Biochemist: The target is a carrier domain-containing protein from Amycolatopsis, possibly just one domain of it: MSIDEFLEIVARECGLYLTQDDLRTDFDQLPRWDSFHLLKLLSAFEAATGRPLSATRFLESRSLADLHAQVGTTE

The starting nanobody, numbered sequentially along its chain, is: QVQLVESGGGLVQAGDSLRLSCAASGRTFGDYLSGWFRQALGKEREFVAVIRSTSGSTYYTDSVKGRFTISRDNAKNTVYLQMNSLKPEDTAVYYCARIPANMREFFRRGEPIWYWGQGTQVTVSS

Computed backbone of the complex, before any changes:
């Protein structure tokens, strides 16, 4: 999954318009980010990839880059 | 610290309803999510439903929308999952969880801080 496609899904599901500069920012440093966003994205990326993702690994992620690595691992 | 105890699991037939309860002991300060996850044999633990402690906002995985309802009773420190129109695919161990909403609290001391119950088995026969 491309970074642009990934960020489009984040914007659609969370209502947050983040940039590539935000990918490596830890979640505890991102304004308005909370754990509810992680659960919404888990569901959205499972739907987009057509495969299950580990809920535990998703919730342990610290940044958007960590999430992108999990949804892109099939490449 | 928080302890979570699930109850209400059992063996039912497809089409039946079942209500799970998750009683919490201890307090969580600030906003948090209460939710349900499930793990079928040989599979990863998957998200089912979540409710935000302050607003009561809910979110469901697609496979349970319209069939499952999460609710809370804050006075009893208890979260419920009403499961209607059960299918064999819903067979799993169901875990309740409590997750800090604020990411600074979630990663306090550098590691995620979240709480799981021990699980309750739900088996849906055809």
């Amino acid at each position: 999954m491309s970074i642009d496609e990934f960020l489009e899904i984040v914007a659609r599901e969370c209502g947050l318009y983040l940039t590539q500069d935000d990918l490596r920012t830890d979640f505890d440093q991102l304004p308005r980010w909370d754990s509810f966003h992680l659960l919404k994205l888990l569901s959205a990326f499972e739907a987009a990839t057509g495969r299950p993702l580990s809920a535990t690994r998703f919730l342990e992620s610290r940044s958007l880059a960590d999430l992108h690595a999990q949804v892109g691992t099939t490449e | 610290q928080v302890q979570l105890v699930e109850s209400g699991g059992g063996l039912v037939q497809a089409g039946d309803s079942l209500r799970l309860s998750c009683a919490a002991s201890g307090r969580t300060f600030g906003d948090y999510l209460s939710g349900w996850f499930r793990q079928a044999l040989g599979k990863e633990r998957e998200f089912v439903a979540v409710i935000r402690s302050t607003s009561g906002s809910t979110y469901y995985t697609d496979s349970v929308k319209g069939r499952f309802t999460i609710s809370r009773d804050n006075a009893k420190n208890t979260v419920y999952l009403q499961m209607n129109s059960l299918k064999p695919e819903d067979t799993a161990v169901y875990y309740c969880a409590r997750i800090p909403a604020n990411m600074r609290e979630f990663f306090r001391r550098g590691e995620p801080i979240w709480y799981w119950g021990q699980g309750t088995q739900v088996t849906v026969s055809s």

Structural biologist: Every structure and binding effect we discuss is predicted by computation, not measured at the bench.

Biochemist: What does p.Leu33Trp + p.Tyr59Gln do to the starting binder?

Structural biologist: Predicted binding is reduced. In CDR1, Leu33 rests against the target's Ser35 and Phe36; tryptophan keeps Phe36 and hydrogen-bonds to Asp34, but gives up Ser35. In CDR2, Tyr59 spans the target's Phe36, Lys40 and Ser43, while glutamine reaches only Phe36. Either loss could matter. The starting design remains the incumbent, the best so far, on which the next candidate is built.

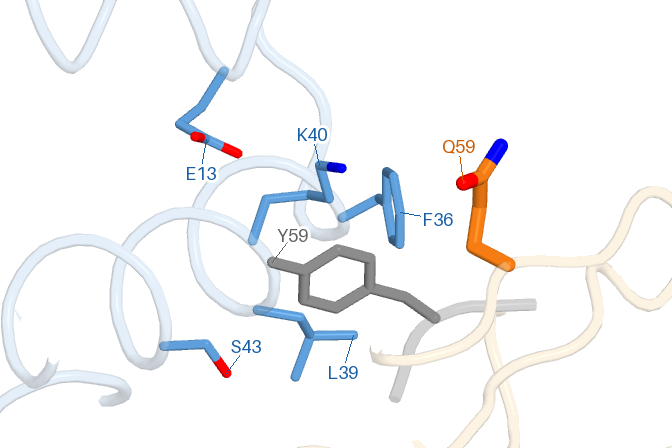
The p.Tyr59Gln site near target Phe36, Lys40 and Ser43, with the old side chain gray, the new one orange and target residues blue. Only one of the repeated predictions is pictured each time, with dashes for its possible hydrogen bonds; some don't hold up in repeat predictions, and the text doesn't count them.

Biochemist: And p.Val50Phe + p.Phe107Gln?

Structural biologist: Computed binding goes down, so neither is kept. Val50 in CDR2 touches the target's Phe36 and Leu39, but the bulkier phenylalanine meets only Leu39. In CDR3, Phe107 lies against target Arg62, whereas glutamine merely grazes Asp28. Framework Phe37 also loses target Leu39, suggesting a poorer hydrophobic fit.

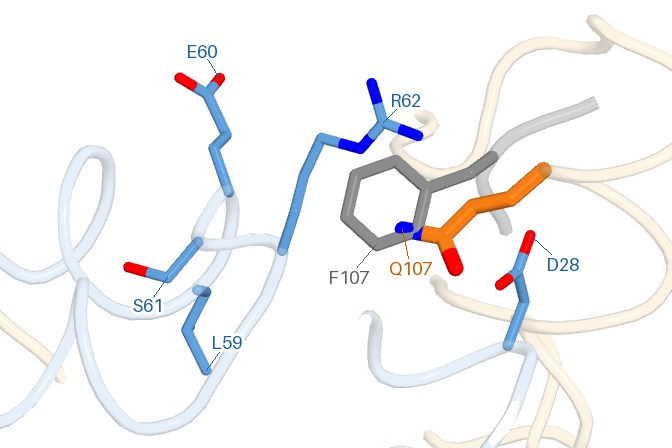
The p.Phe107Gln site with target Asp28, Glu60 and Arg62.

Biochemist: What about p.Tyr59Gln alone?

Structural biologist: Predicted binding is essentially unchanged, and the incumbent stays. Glutamine now reaches the target's Phe36 and Lys40, missing only Ser43, and framework Phe47 picks up target Leu42. The ring seems dispensable, which points to Trp33, or the combination, as the first candidate's problem.

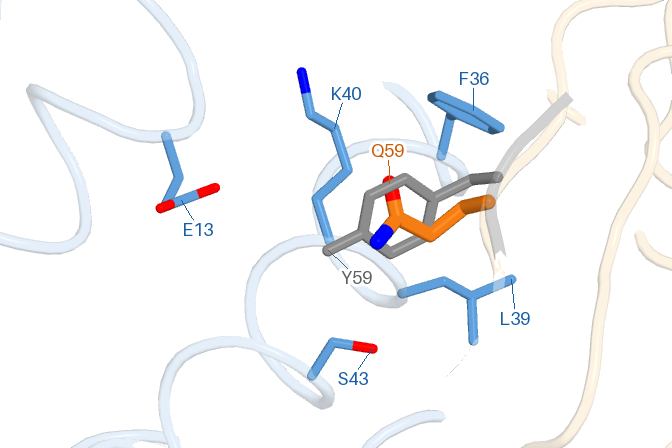
Close-up of p.Tyr59Gln beside target Phe36, Lys40 and Ser43.

Biochemist: How does p.Arg52Lys + p.Ile99Phe fare?

Structural biologist: There is no clear predicted effect, and the pair is set aside. Lysine preserves the salt bridge from CDR2 Arg52 to the target's Asp34, as a like-charged replacement can. In CDR3, Ile99 touches target Leu59, while phenylalanine meets Ser35 and Leu39 instead, perhaps an even trade.

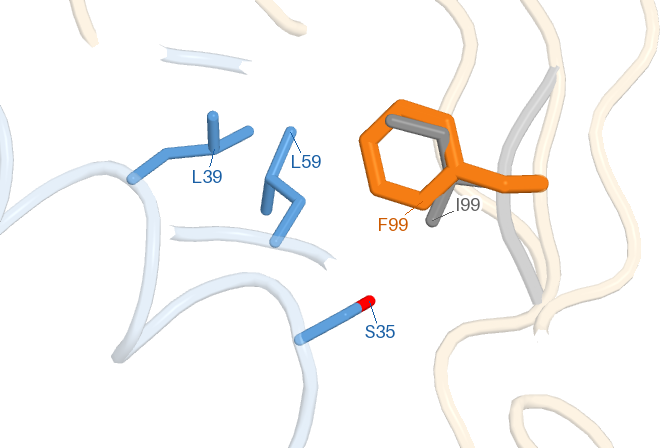
The p.Ile99Phe site with target Ser35, Leu39 and Leu59.

Biochemist: Next is p.Ser57Glu + p.Met103Tyr.

Structural biologist: Predicted binding is improved, making this the incumbent. Ser57 in CDR2 only brushes the target's Phe36; glutamate leans against it and forms a salt bridge with Lys40. In CDR3, Tyr103 meets the same target residues as methionine: Phe27, Asp28, Trp33, Asp34 and Ser35. A ring with a polar tip plausibly suits that aromatic and acidic patch, but this candidate cannot apportion the credit.

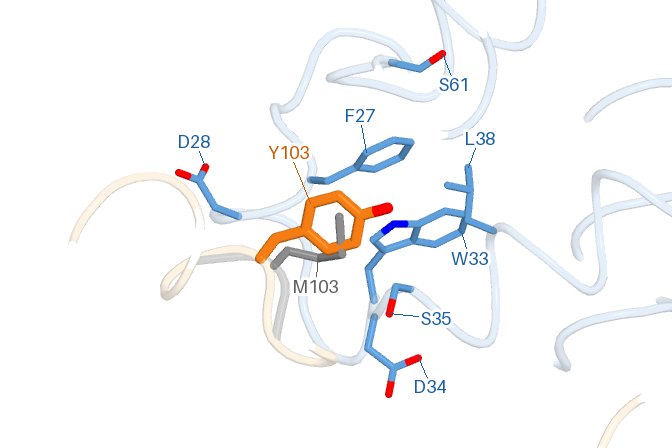
Close-up of p.Met103Tyr among target Phe27, Asp28, Trp33, Asp34 and Ser35.

Biochemist: What happens with p.Ala101Lys?

Structural biologist: The predicted effect is negative, so alanine stays. Ala101 in CDR3 makes a backbone-to-backbone hydrogen bond with the target's Ser35. Lysine loses it and lies against Asp34 without forming a salt bridge. The binder's Tyr103 also leaves target Phe27, Asp28 and Trp33. The long side chain probably displaces the loop, at a cost that a new salt bridge from binder Arg108 to target Asp28 does not cover.

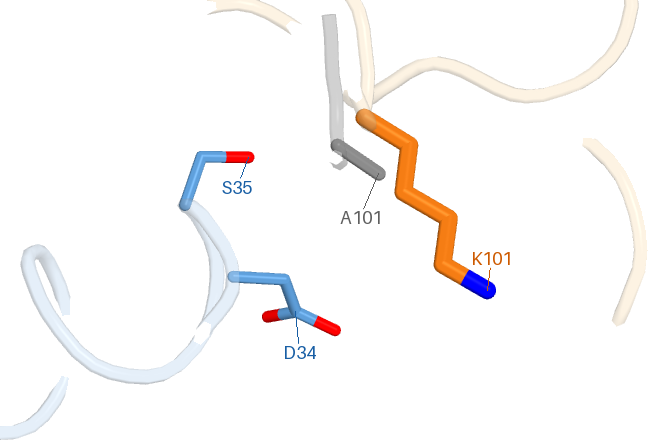
The p.Ala101Lys site beside target Asp34 and Ser35.

Biochemist: And p.Ser34Asp + p.Phe106Tyr?

Structural biologist: This is expected to be a stronger binder, and it becomes the incumbent. Binder position 34 in CDR1 has no lasting target contact before or after. Phe106 in CDR3 has none in the outgoing incumbent either, but tyrosine settles against the target's Ser35 and Leu59 and hydrogen-bonds to the Leu59 backbone. Its hydroxyl may anchor the ring, though Asp34 could help the binder indirectly.

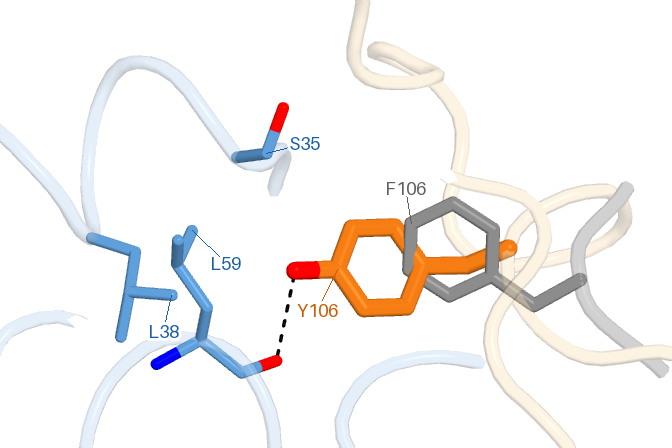
Close-up of p.Phe106Tyr with target Ser35, Leu38 and Leu59.

Biochemist: What if that position changes again, with p.Tyr106Thr?

Structural biologist: Computed binding goes down, and tyrosine is retained. Threonine has a hydroxyl but apparently lacks the reach, losing both target Ser35 and Leu59. The backbone hydrogen bond from binder Gly110 to target Arg62 disappears too.

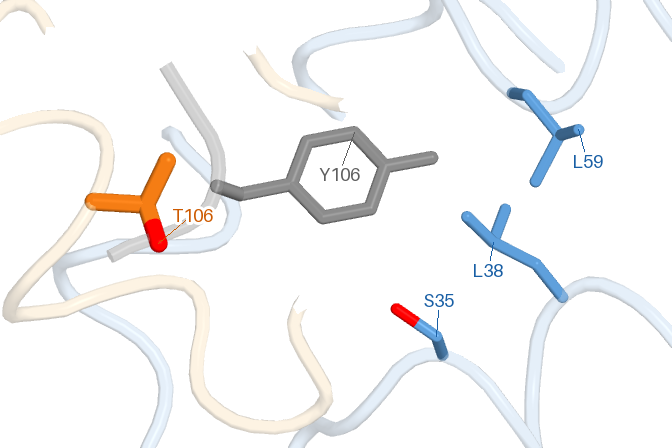
The p.Tyr106Thr site with target Ser35, Leu38 and Leu59.

Biochemist: Then p.Thr58Asp + p.Tyr106Phe?

Structural biologist: We expect a weaker binder, so the incumbent stands. Position 58 in CDR2 only skims the target's Phe36 either way. Phenylalanine at 106 loses tyrosine's hydrogen bond and holds no stable contact. Together with the threonine result, this suggests that both ring and hydroxyl matter, although Asp58 may share the blame.

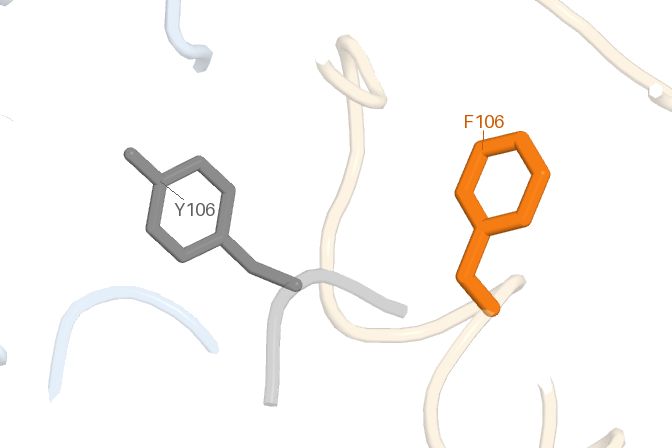
The p.Tyr106Phe site, with the old binder overlaid on the new pose and no target residue near enough to draw.

Biochemist: What comes of p.Tyr59Arg + p.Tyr103Leu?

Structural biologist: Predicted binding is sharply reduced, and both are discarded. Arginine at 59 abandons the target's Phe36 and Ser43, keeping only the positively charged Lys40. Leucine at 103 retains just Asp28 from the target patch that tyrosine covers. The binder's Tyr106 also loses its packing against target Leu59, so the damage appears widespread.

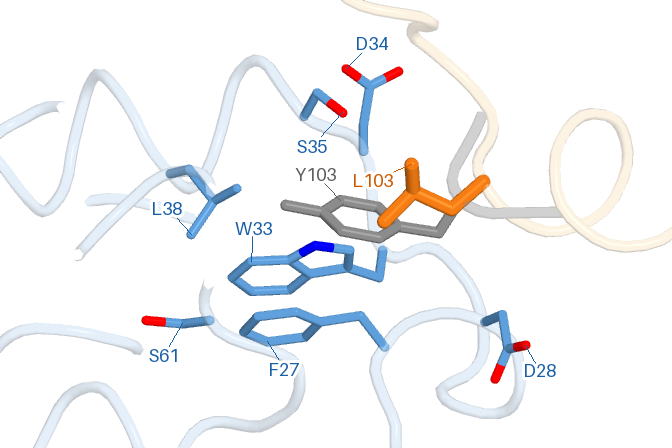
Close-up of p.Tyr103Leu near target Phe27, Asp28, Trp33, Asp34 and Ser35.

Biochemist: And p.Tyr59Arg + p.Ala101Phe?

Structural biologist: Again the predicted effect is negative, and neither is kept. Arg59 touches the target's Phe36 but sits near Lys40, where like charges may repel. Phe101 keeps the backbone bond to target Ser35 and adds Asp34 and Phe36. However, framework Phe37 and Phe47 lose target Leu39 and Leu42 respectively, so the extra bulk may shift the binder.

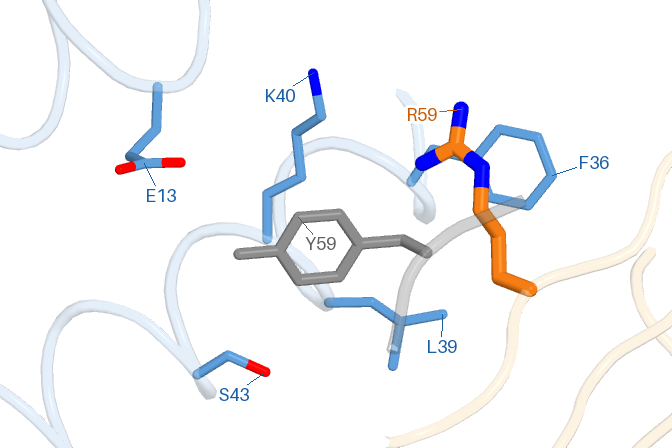
The p.Tyr59Arg site with target Phe36, Lys40 and Ser43.

Biochemist: How about p.Ala101Ser?

Structural biologist: Computed binding holds about level, and alanine remains. Serine keeps the backbone bond to the target's Ser35 and adds nothing else. Of the residues tried here, the small ones seem to fit best.

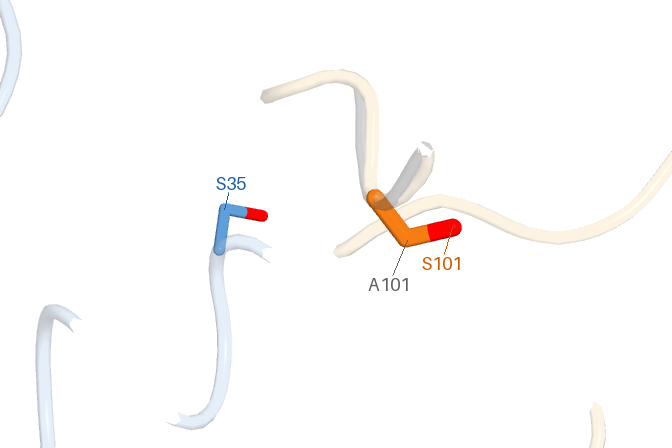
Close-up of p.Ala101Ser beside target Ser35.

Biochemist: What does p.Arg109Gly + p.Glu111Leu do?

Structural biologist: Computed binding goes up, giving a new incumbent. Neither CDR3 position touches the target consistently, before or after, and the salt bridge from binder Glu57 to target Lys40 is lost. The contacts do not explain the gain; a change in the loop's preferred shape is one possibility.

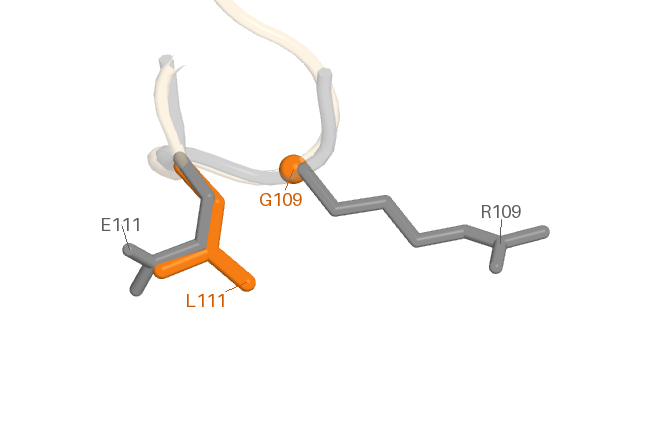
The p.Arg109Gly and p.Glu111Leu sites, with no target residue near enough to draw.

Biochemist: And p.Glu57Ala?

Structural biologist: Predicted binding is effectively unchanged, so glutamate stays. With its salt bridge already gone, Glu57 only rests against the target's Phe36, which alanine scarcely reaches. That contact seems worth little in this incumbent.

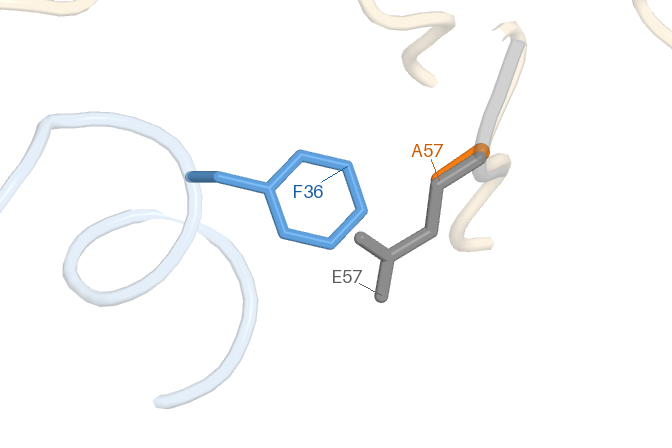
The p.Glu57Ala site beside target Phe36.

Biochemist: What about p.Arg104Phe + p.Phe107Leu?

Structural biologist: This is expected to be a much weaker binder, and it is dropped. Arg104 in CDR3 hydrogen-bonds to the backbone of target Asp28; phenylalanine touches that residue but cannot donate the bond. Phe107 lies against target Glu60 and Arg62, while leucine keeps only Glu60. The binder's Tyr103 also loses target Phe27 and Asp28, suggesting that the loop is unseated.

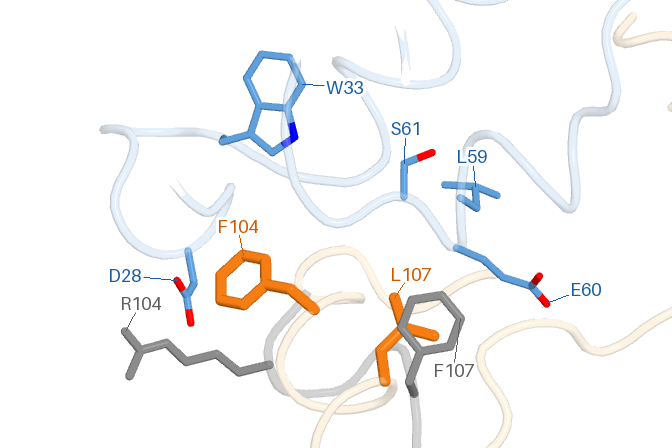
The p.Arg104Phe and p.Phe107Leu sites near target Asp28, Trp33 and Glu60, with the old binder overlaid on the new pose.

Biochemist: How does p.Arg52Ile + p.Tyr59Trp compare?

Structural biologist: Predicted binding is reduced, leaving the incumbent in place. Isoleucine keeps Arg52's contact with the target's Phe36 but cannot make the salt bridge to Asp34. Tryptophan at 59 holds target Phe36 and Lys40 and loses Ser43. Glutamine tolerates that same loss, so the missing salt bridge is the likelier cause, though tryptophan's bulk may contribute.

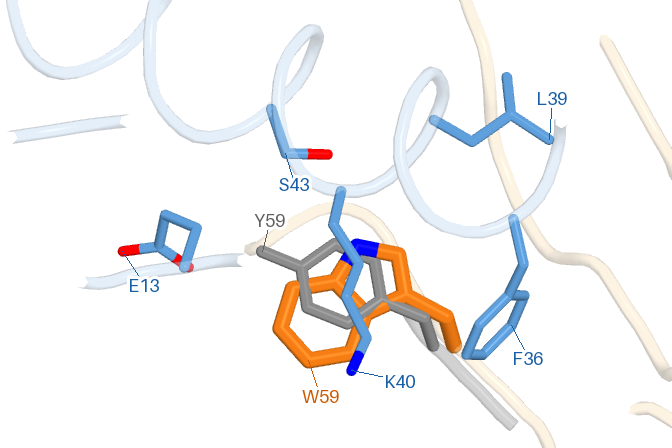
Close-up of p.Tyr59Trp with target Phe36, Lys40 and Ser43.

Biochemist: And p.Trp114Val?

Structural biologist: The predicted effect is positive, and this becomes the incumbent. Trp114 in CDR3 touches the target's Leu59 and Glu60, while valine makes no persistent contact. The binder's Pro112 regains a contact with target Glu60 that it has in the starting design. Removing the large ring may let the loop settle, but the contacts alone hardly account for the gain.

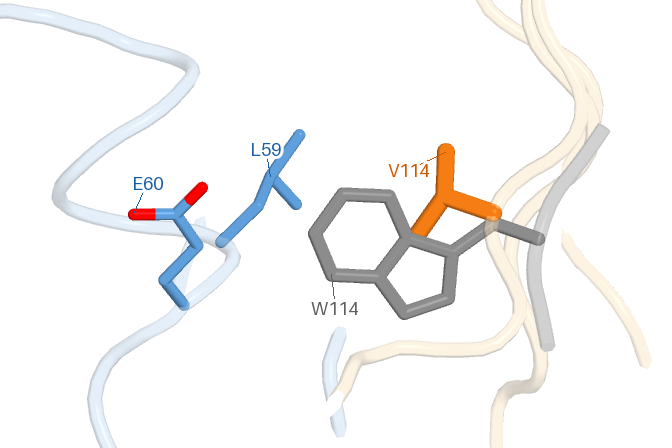
The p.Trp114Val site with target Leu59 and Glu60.

Biochemist: What happens with p.Leu33Met + p.Phe107Tyr?

Structural biologist: Computed binding goes down, so neither is adopted. Methionine preserves leucine's contacts with the target's Ser35 and Phe36. Tyrosine at 107, however, leaves target Glu60 and Arg62 and only brushes Asp28, while the binder's Tyr106 loses both its packing and its hydrogen bond with target Leu59. That makes Tyr107 the likelier culprit, though it is not tested alone.

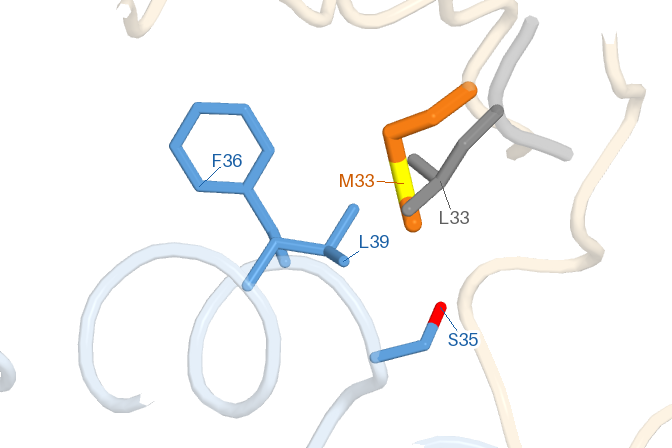
Close-up of p.Leu33Met with target Ser35, Phe36 and Leu39.

Biochemist: Which design comes out best overall?

Structural biologist: The one carrying p.Ser34Asp + p.Ser57Glu + p.Met103Tyr + p.Phe106Tyr + p.Arg109Gly + p.Glu111Leu + p.Trp114Val. Its predicted binding is greatly improved over the start, and its interface is modelled with confidence.

Its sequence is: QVQLVESGGGLVQAGDSLRLSCAASGRTFGDYLDGWFRQALGKEREFVAVIRSTSGETYYTDSVKGRFTISRDNAKNTVYLQMNSLKPEDTAVYYCARIPANYREYFRGGLPIVYWGQGTQVTVSS

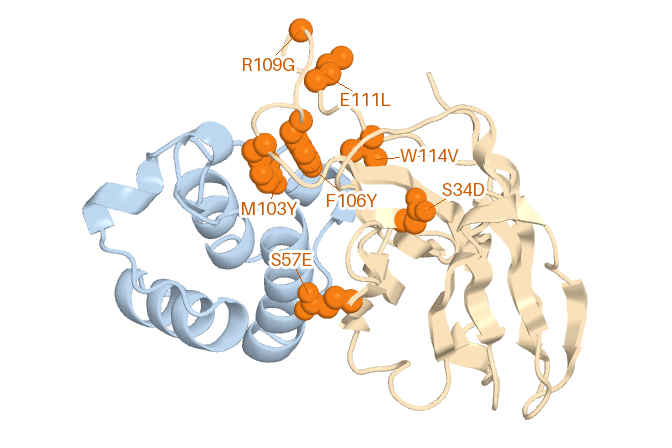
The whole final complex, with the target pale blue, the binder pale orange and side chains that differ from the start as orange spheres.

Biochemist: So what does this target want from a binder?

Structural biologist: The predictions favor hydrophobic cover for its Phe36, Leu39, Leu42 and Leu59, supplied by the binder's Leu33, Phe37, Phe47, Val50 and Ile99. Around that core, they favor a positive charge at binder position 52 for target Asp34, and a small residue at 101, whose backbone bonds to target Ser35.

In CDR3, they favor tyrosine at 103 against the target's Phe27 and Trp33 patch, tyrosine at 106 to reach its Leu59 backbone, and phenylalanine at 107 beside its Glu60 and Arg62. Valine does better than tryptophan at 114, and Gly109 with Leu111 helps without steady contact. Binder position 57 tolerates alanine, and 59 tolerates glutamine.

The predictions argue against lysine at 101 and threonine at 106. With less certainty, since these changes come in pairs, they also discourage extra bulk at 33, 50 or 101, arginine at 59 near target Lys40, leucine at 103, and replacing the binder's Arg104 or Phe107.